# Mutating a nanobody against a histidine triad protein

The target is a histidine triad (HIT) protein from Gammaproteobacteria.

Target sequence: MKIDDRLLADCHHLGTLERATVLLHRHAAVGWLILVPDTDAQDWHELDDAECQRVNEQIRALCGWAADWFDADKMNVATLGNQVAQMHIHIIARQKTDACWPGPVWGQLPEHDIGYDATSVSGLRSALARDLRLVTEHDA

Starting nanobody, numbered sequentially along the chain: QLQLVESGGGLVQAGGSLRLSCTASGSYSNMGWFRQGPGKEREFVAVINKSGRRIYYVDSVKGRFTISRDNAKNTLYLQMNSLKSEDTAVYYCAAHPKGSFAGYYWGKGTRVTVSS

Computed backbone of the complex, before any changes:
């Protein structure tokens, strides 16, 4: 599966689930995972029933994991696609103290990057591999 | 100002036990222990999330080390049992400040020496 270059520019690649890729958005002020299903469908209503069920199960698993890992007060799940048409689902851990609360993250995060260090990305990748069987190419 | 202060290091015979503590000021989410042996890079040992439901260990310490935390006391622990000479290292407390997962804040470390 080829992932749109704009998604890859904004994210760390974490690994794969069954026919899906998991990305971590580089902006570390909120815990922000992105699921990219291996599909030609651009919108959810275009998925067949089996694909839709698999993607839903993956979204729910990532939500539960992220809520706990990022100590979330609330999870936001969204698919937009106005800039990047390739289907990708945002899974965002929100805290009442985050910079955007109660609004969505789009257009409200601080302009300057608060990025992840390599140790934090590696730890997050390893935890997903253990808990959700994420397949990584860079586990060491 | 965020501060992490480790204690409990020392000299112990192989097969023995130590309990490390890390007292934190401020509010933290994920906390963990890393170690740096002589002439080696700093390596991951264990991490625990705020709820305590997500706990991970490096394979070499599984079954011997137990990480735990007491959020009311803002304190992180590492119980180290069945110590081996390879466990000799400076042990560092590390934590993600609440609301930020960009990088760990680090304590100054506590030395553990395991003699045969």
């Amino acid at each position: 599966m080829k992932i749109d270059d704009r998604l890859l520019a904004d994210c760390h690649h974490l690994g794969t689930l069954e026919r899906a890729t998991v990305l971590l958005h580089r902006h570390a002020a909120v815990g922000w995972l992105i699921l990219v299903p291996d599909t030609d469908a651009q919108d959810w209503h275009e998925l067949d029933d089996a694909e839709c069920q698999r993607v839903n199960e993956q979204i729910r698993a990532l939500c539960g994991w992220a809520a706990d890992w990022f100590d979330a007060d609330k999870m936001n799940v969204a698919t937009l696609g106005n800039q990047v048409a390739q289907m990708h689902i945002h899974i965002i851990a929100r805290q009442k103290t985050d910079a955007c609360w109660p609004g969505p993250v789009w257009g409200q995060l601080p302009e300057h990057d608060i990025g992840y260090d390599a140790t934090s990305v590696s730890g997050l990748r390893s935890a997903l591999a253990r808990d959700l069987r994420l397949v990584t190419e860079h586990d060491a | 100002q965020l501060q992490l202060v480790e204690s409990g290091g020392g000299l112990v015979q192989a097969g023995g036990s130590l309990r490390l503590s890390c007292t934190a000021s401020g509010s933290y989410s994920n906390m963990g222990w890393f170690r740096q042996g002589p002439g080696k890079e700093r390596e991951f040992v264990a991490v625990i999330n705020k709820s305590g439901r997500r706990i991970y260990y490096v394979d070499s310490v599984k079954g011997r080390f137990t990480i735990s935390r007491d959020n009311a006391k803002n304190t992180l622990y590492l119980q180290m049992n069945s110590l081996k000479s390879e466990d000799t290292a400076v042990y560092y407390c590390a934590a993600h400040p609440k609301g930020s997962f960009a990088g760990y804040y680090w304590g100054k470390g506590t030395r553990v020496t395991v003699s045969s």

Every structure and binding outcome here is a computed prediction, with no experimental measurement behind it.

## Design 1: Tyr104 to Thr

With Tyr104 to Thr, the binder's predicted hold on the target loosens relative to the starting design, which remains the baseline. The tyrosine rests against target Thr119, whereas the mutant cannot be placed on the target with confidence. Threonine keeps a hydroxyl group but is probably too short to cover the same surface.

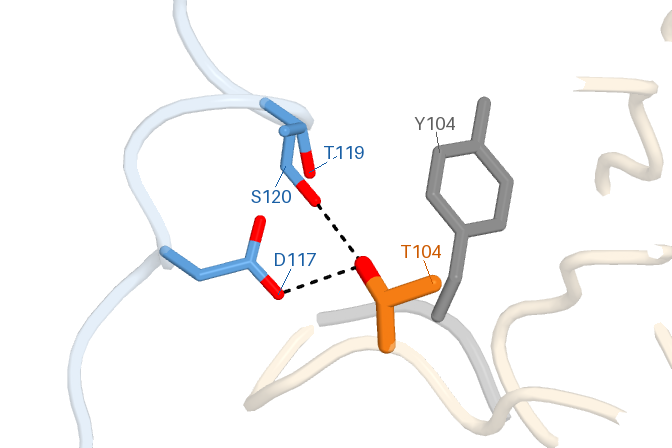
Binder Tyr104 to Thr near target Asp117, Thr119 and Ser120, with the old side chain gray, the new one orange and target residues blue. Throughout, dashed lines are the polar contacts of just the one model drawn; the text follows the consensus of the predictions, so the two can differ.

## Design 2: Lys50 to Gln and Ala102 to Lys

Against the target, the form carrying Lys50 to Gln and Ala102 to Lys is predicted to perform worse than the baseline, and is set aside. Binder Lys50 forms a salt bridge with target Asp71, and binder Ala102 shares a backbone hydrogen bond with target Asp117. The mutant has no reliable bound structure. Neutral glutamine cannot supply the salt bridge and lysine needs more room than alanine, so either mutation could be responsible.

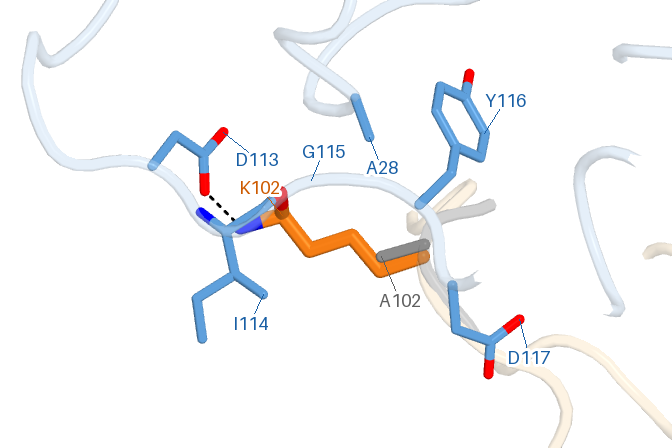
Binder Ala102 to Lys beside target Ala28 and the stretch from Asp113 to Asp117.

## Design 3: Asn30 to Tyr and Tyr56 to Trp

The mutations are Asn30 to Tyr and Tyr56 to Trp, and the computed effect is a looser hold. In the baseline, which stands, binder Asn30 touches target Trp69. Binder Tyr56 lies against target Trp69, Ala127, Arg130 and Asp131, hydrogen bonding to the last. The mutant's placement is uncertain, but larger rings may crowd this patch, and tryptophan lacks tyrosine's hydroxyl.

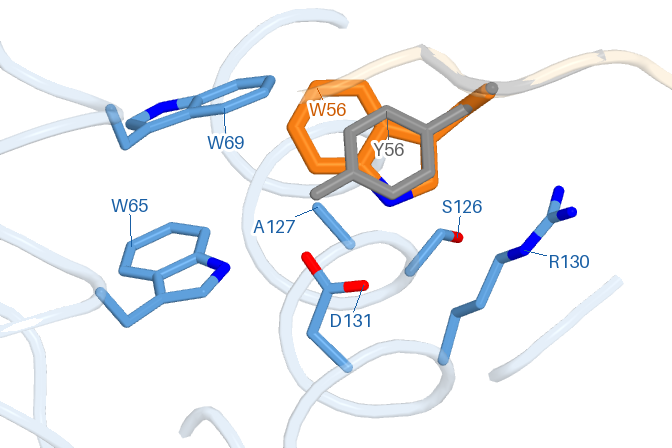
Binder Tyr56 to Trp, overlaid on the earlier design's pose, with target Trp65, Trp69, Arg130 and Asp131.

## Design 4: Lys50 to Arg and Gly103 to Ser

In silico, Lys50 to Arg with Gly103 to Ser should raise affinity, and this design becomes the baseline. Arginine preserves the salt bridge to target Asp71. Serine, like the glycine before it, only grazes target Asp117 and Ser120, and now also brushes target Gly115.

The clearer changes are next door, where binder Ala102 gains a backbone hydrogen bond to target Ser120, and binder Tyr104 gains one to target Asp117. Serine is less flexible than glycine and may steady this loop, though the two mutations cannot be credited separately.

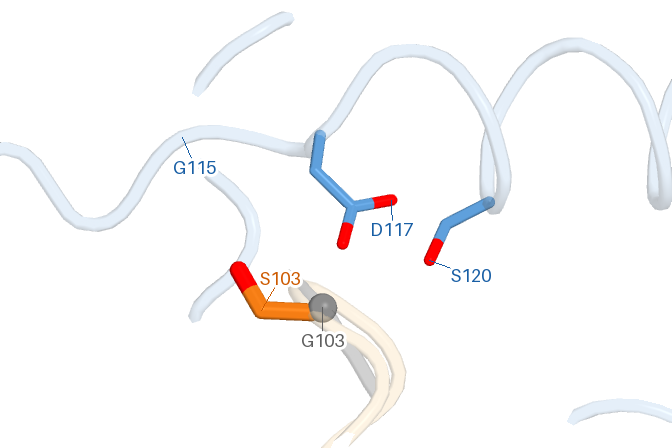
Binder Gly103 to Ser near target Gly115, Asp117 and Ser120.

## Design 5: Ala102 to Tyr

When you put Ala102 to Tyr into the binder, predicted affinity falls sharply, so alanine stays. Its backbone hydrogen bonds to target Asp117 and Ser120, bringing the binder's main chain close to the target. No dependable complex emerges for the mutant. A plausible reading is that a bulky, rigid ring does not fit at such close range.

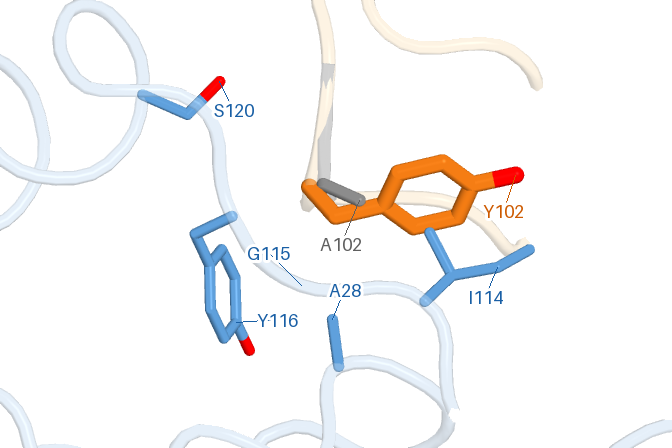
Binder Ala102 to Tyr near target Ala28, Ile114, Tyr116 and Ser120.

## Design 6: His96 to Asn

The His96 to Asn variant is one to drop, as it is expected to bind worse than the baseline. Histidine hydrogen bonds to target Ser120, while asparagine makes no lasting contact. Binder Tyr104 also loses its backbone hydrogen bond to target Asp117. Asparagine can form hydrogen bonds, but seems to lack the reach or geometry needed here.

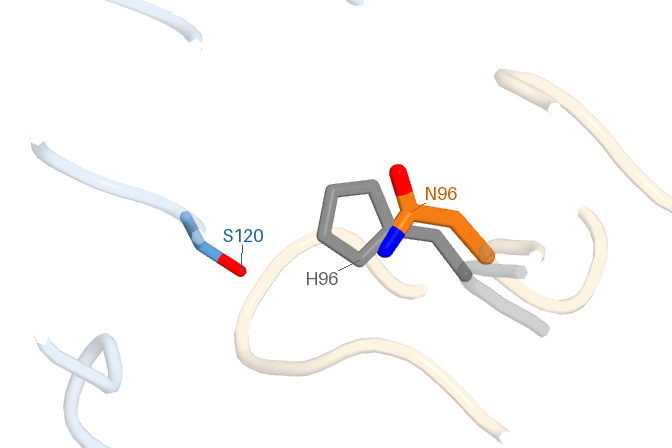
Binder His96 to Asn beside target Ser120.

## Design 7: His96 to Asp

With His96 to Asp, the modelled hold loosens greatly, and histidine is again retained. The mutant's position is too uncertain to show whether anything replaces the hydrogen bond to target Ser120. Aspartate is about the size of asparagine, so the larger penalty suggests that negative charge adds a cost beyond poor reach.

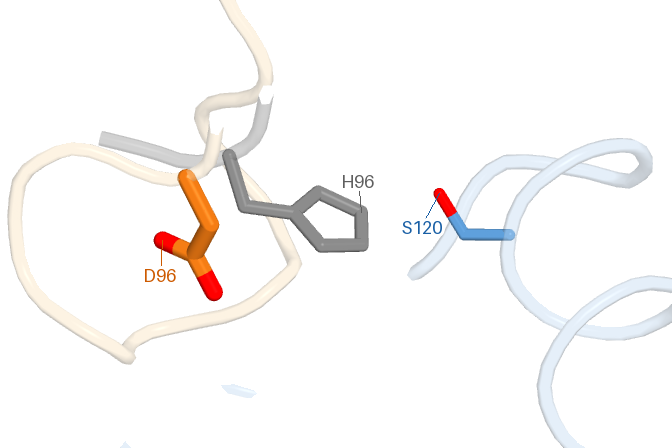
Binder His96 to Asp beside target Ser120.

## Design 8: Asn30 to Met and Arg54 to Asn

The form with Asn30 to Met and Arg54 to Asn is predicted to perform far worse than the baseline, and is discarded. Binder Asn30 contacts target Trp69, while binder Arg54 leans on target Trp65 and forms salt bridges with target Asp68 and Asp131. The mutant yields no trustworthy pose. Asparagine offers neither arginine's charge nor its long hydrocarbon stem, which may explain the loss, although methionine could contribute.

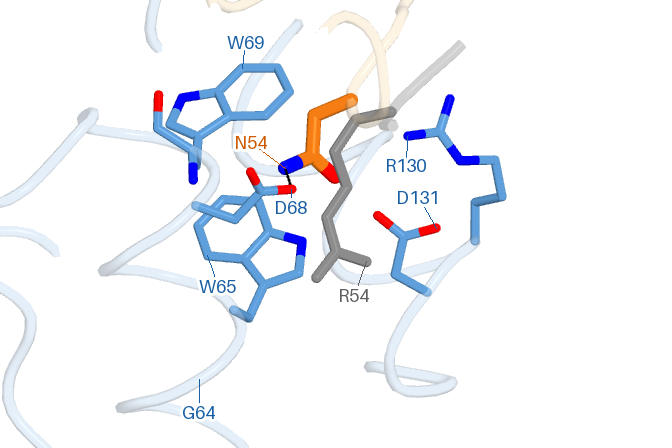
Binder Arg54 to Asn among target Trp65, Asp68, Trp69 and Asp131.

## Design 9: Phe101 to Ile and Tyr104 to Leu

The mutations are Phe101 to Ile and Tyr104 to Leu, and the computed hold is much looser. The baseline keeps both rings: binder Phe101 meets target Phe70, and binder Tyr104 covers target Thr119 while its backbone bonds to target Asp117. How the mutant would sit is unresolved. Branched side chains remain hydrophobic, but they may be poor substitutes for a flat aromatic face at one or both positions.

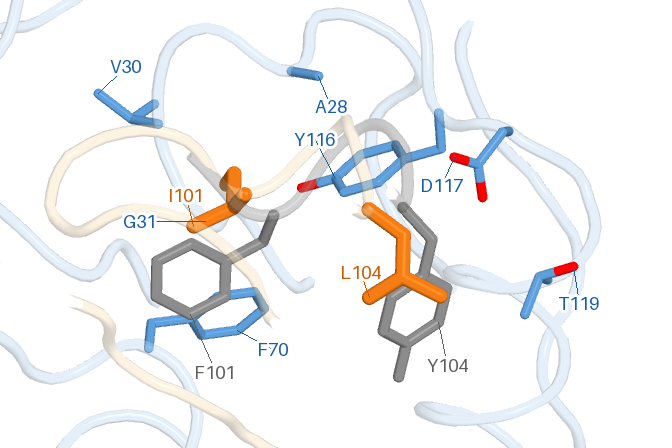
Binder Phe101 to Ile and Tyr104 to Leu, with target Phe70, Tyr116, Asp117 and Thr119.

## Design 10: Asn30 to Phe and Ser103 to Glu

In silico, Asn30 to Phe with Ser103 to Glu should lower affinity greatly, so neither is kept. Binder Asn30 sits against target Trp69, and binder Ser103 skims target Gly115, Asp117 and Ser120. Without a credible mutant complex, the cause is conjecture: glutamate may be repelled by target Asp117, or phenylalanine may be too large.

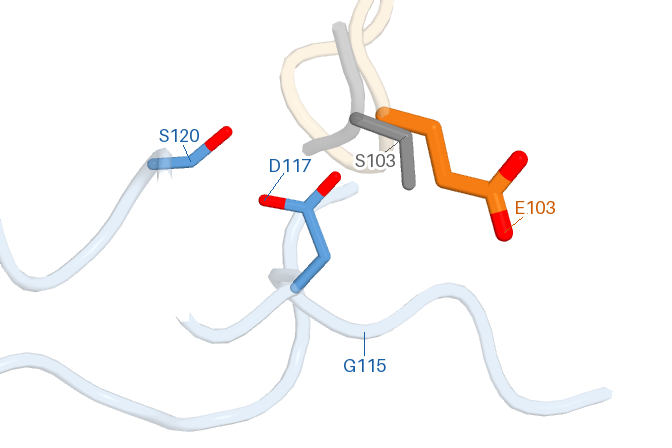
Binder Ser103 to Glu near target Gly115, Asp117 and Ser120.

## Design 11: Tyr28 to Thr

When you put Tyr28 to Thr into the binder, predicted affinity rises greatly, giving a new baseline. Neither residue makes steady contact with the target. Elsewhere, binder Tyr104 gains contact with target Ser120, and binder Arg50 loses its salt bridge to target Asp71. These contacts do not explain so large a gain. An indirect effect on loop shape is one possibility.

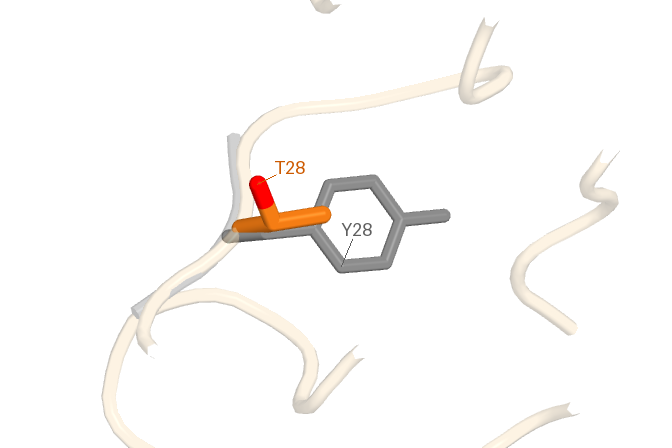
Binder Tyr28 to Thr, with no target residue close enough to be drawn.

## Design 12: Gly99 to Ser and Phe101 to Val

The variant with Gly99 to Ser and Phe101 to Val is dropped, since it is expected to bind worse. Binder position 99 only brushes target Gln95 either way. Binder Phe101 spans target Trp69 and Phe70 in this baseline, but valine reaches only the latter.

There are also new contacts: binder Arg50 touches target Asp71, and binder Lys98 forms a salt bridge with that aspartate and a backbone hydrogen bond to target Gln95. These apparently fail to offset the lost ring, though serine may share the blame.

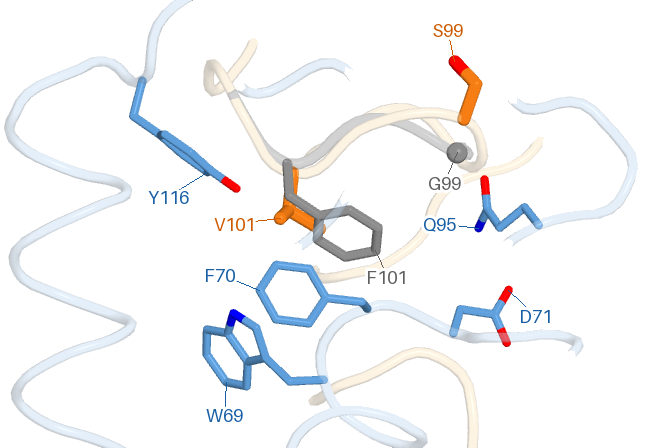
Binder Phe101 to Val and Gly99 to Ser, with target Trp69, Phe70, Asp71 and Gln95.

## Design 13: Arg53 to His and Arg54 to Leu

With Arg53 to His and Arg54 to Leu, the predicted hold tightens, and both enter the baseline. The arginines each form a salt bridge with target Asp68, and binder Arg54 also pairs with target Asp131. In their place, histidine rests against target Asp68 and hydrogen bonds to it, while leucine nestles against target Trp65, Asp68 and Trp69.

Exposed salt bridges often contribute little, because water already stabilizes their charges. Covering the target's tryptophans with leucine may be worth more, although this design does not separate its effect from histidine's.

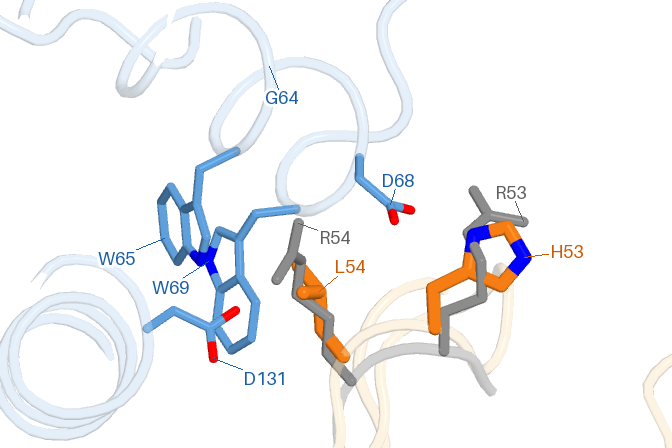
Binder Arg54 to Leu and Arg53 to His, with target Trp65, Asp68, Trp69 and Asp131.

## Design 14: Tyr56 to Glu and Ala102 to Lys

Against the target, the form with Tyr56 to Glu and Ala102 to Lys is predicted to perform far worse, leaving the baseline unchanged. Binder Tyr56 hydrogen bonds to target Trp65 and Asp131 and lies against target Trp69, Ala127, Arg130 and Asp131. Glutamate instead touches target Ser126 and Arg130 and bonds to the backbone of target Ala127, abandoning the tryptophans.

Binder Lys102 preserves the backbone hydrogen bonds to target Asp117 and Ser120. Losing tyrosine is thus the likelier cause, but lysine also appears in the weaker Design 2 and cannot be cleared.

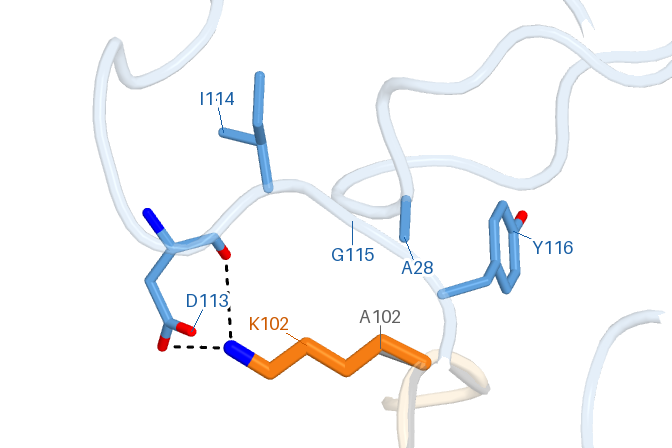
Binder Ala102 to Lys near target Ala28 and the stretch from Asp113 to Tyr116.

## Design 15: Leu54 to Ile and Phe101 to Lys

The mutations are Leu54 to Ile and Phe101 to Lys, and the computed hold is far looser, so neither carries forward. Binder Leu54 contacts target Trp65, Asp68 and Trp69, and binder Phe101 contacts target Trp69 and Phe70. The mutant finds no convincing placement. Trading a ring for a charge on this aromatic surface is probably costly, though isoleucine's different branching could matter too.

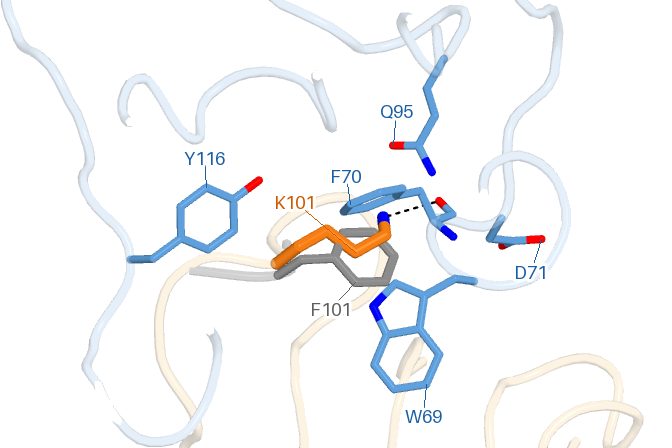
Binder Phe101 to Lys near target Trp69, Phe70, Asp71 and Tyr116.

## Design 16: Ser51 to Arg and Leu54 to Glu

In silico, Ser51 to Arg with Leu54 to Glu should lower affinity sharply, and the baseline stands. Arginine trades serine's hydrogen bond to target Asp68 for a salt bridge with target Asp71 and a hydrogen bond to the backbone of target Ala72. Glutamate retains leucine's contact with target Trp69 but not Trp65, and brings negative charge close to target Asp68 and Asp131. Binder Tyr56 also loses contact with target Trp69. Repulsion and poorer packing probably outweigh whatever arginine adds.

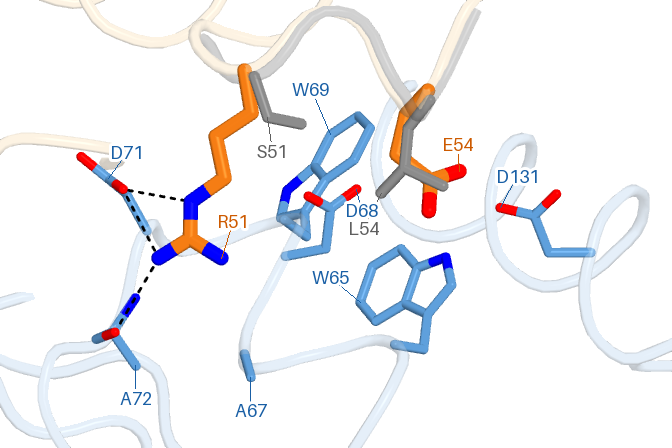
Binder Leu54 to Glu and Ser51 to Arg, with target Asp68, Trp69, Asp71 and Asp131.

## What the predictions favor

Design 13 is the best overall, with far better predicted binding than the start. It carries Tyr28 to Thr, Lys50 to Arg, Arg53 to His, Arg54 to Leu and Gly103 to Ser, and its interface is modelled with confidence.

Final sequence: QLQLVESGGGLVQAGGSLRLSCTASGSTSNMGWFRQGPGKEREFVAVINRSGHLIYYVDSVKGRFTISRDNAKNTLYLQMNSLKSEDTAVYYCAAHPKGSFASYYWGKGTRVTVSS

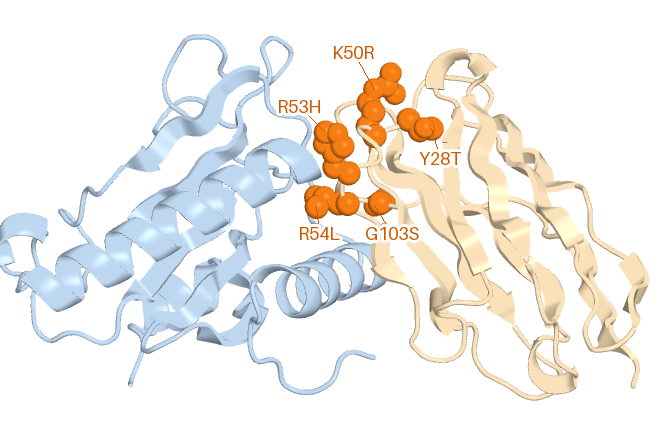
The final complex, with the target pale blue, the binder pale orange and side chains that differ from the start as orange spheres.

On the helical surface around target Trp65, Trp69 and Phe70, the predictions favor hydrophobic and aromatic partners: binder Leu54, Phe101 and Tyr56, the last also hydrogen bonding to target Trp65 and Asp131. Nearby, target Asp68 takes hydrogen bonds from the polar binder residues Asn49, Ser51 and His53, and does not appear to need a salt bridge.

Around target Asp117, Thr119 and Ser120, they favor a close backbone approach, with a small binder Ala102, the ring of Tyr104 and a hydrogen bond from His96. Binder Ser103 and Arg50 are favored as a pair, and binder Thr28 is strongly preferred to tyrosine despite making no steady contact.

In the binder, the predictions argue against replacing His96 with asparagine or aspartate, adding bulk at position 102, or removing the ring at 104. On the less direct evidence of paired mutations, they also discourage losing the rings at 56 and 101, enlarging Asn30, and placing acidic side chains at 54, 56 or 103, close to the target's own aspartates.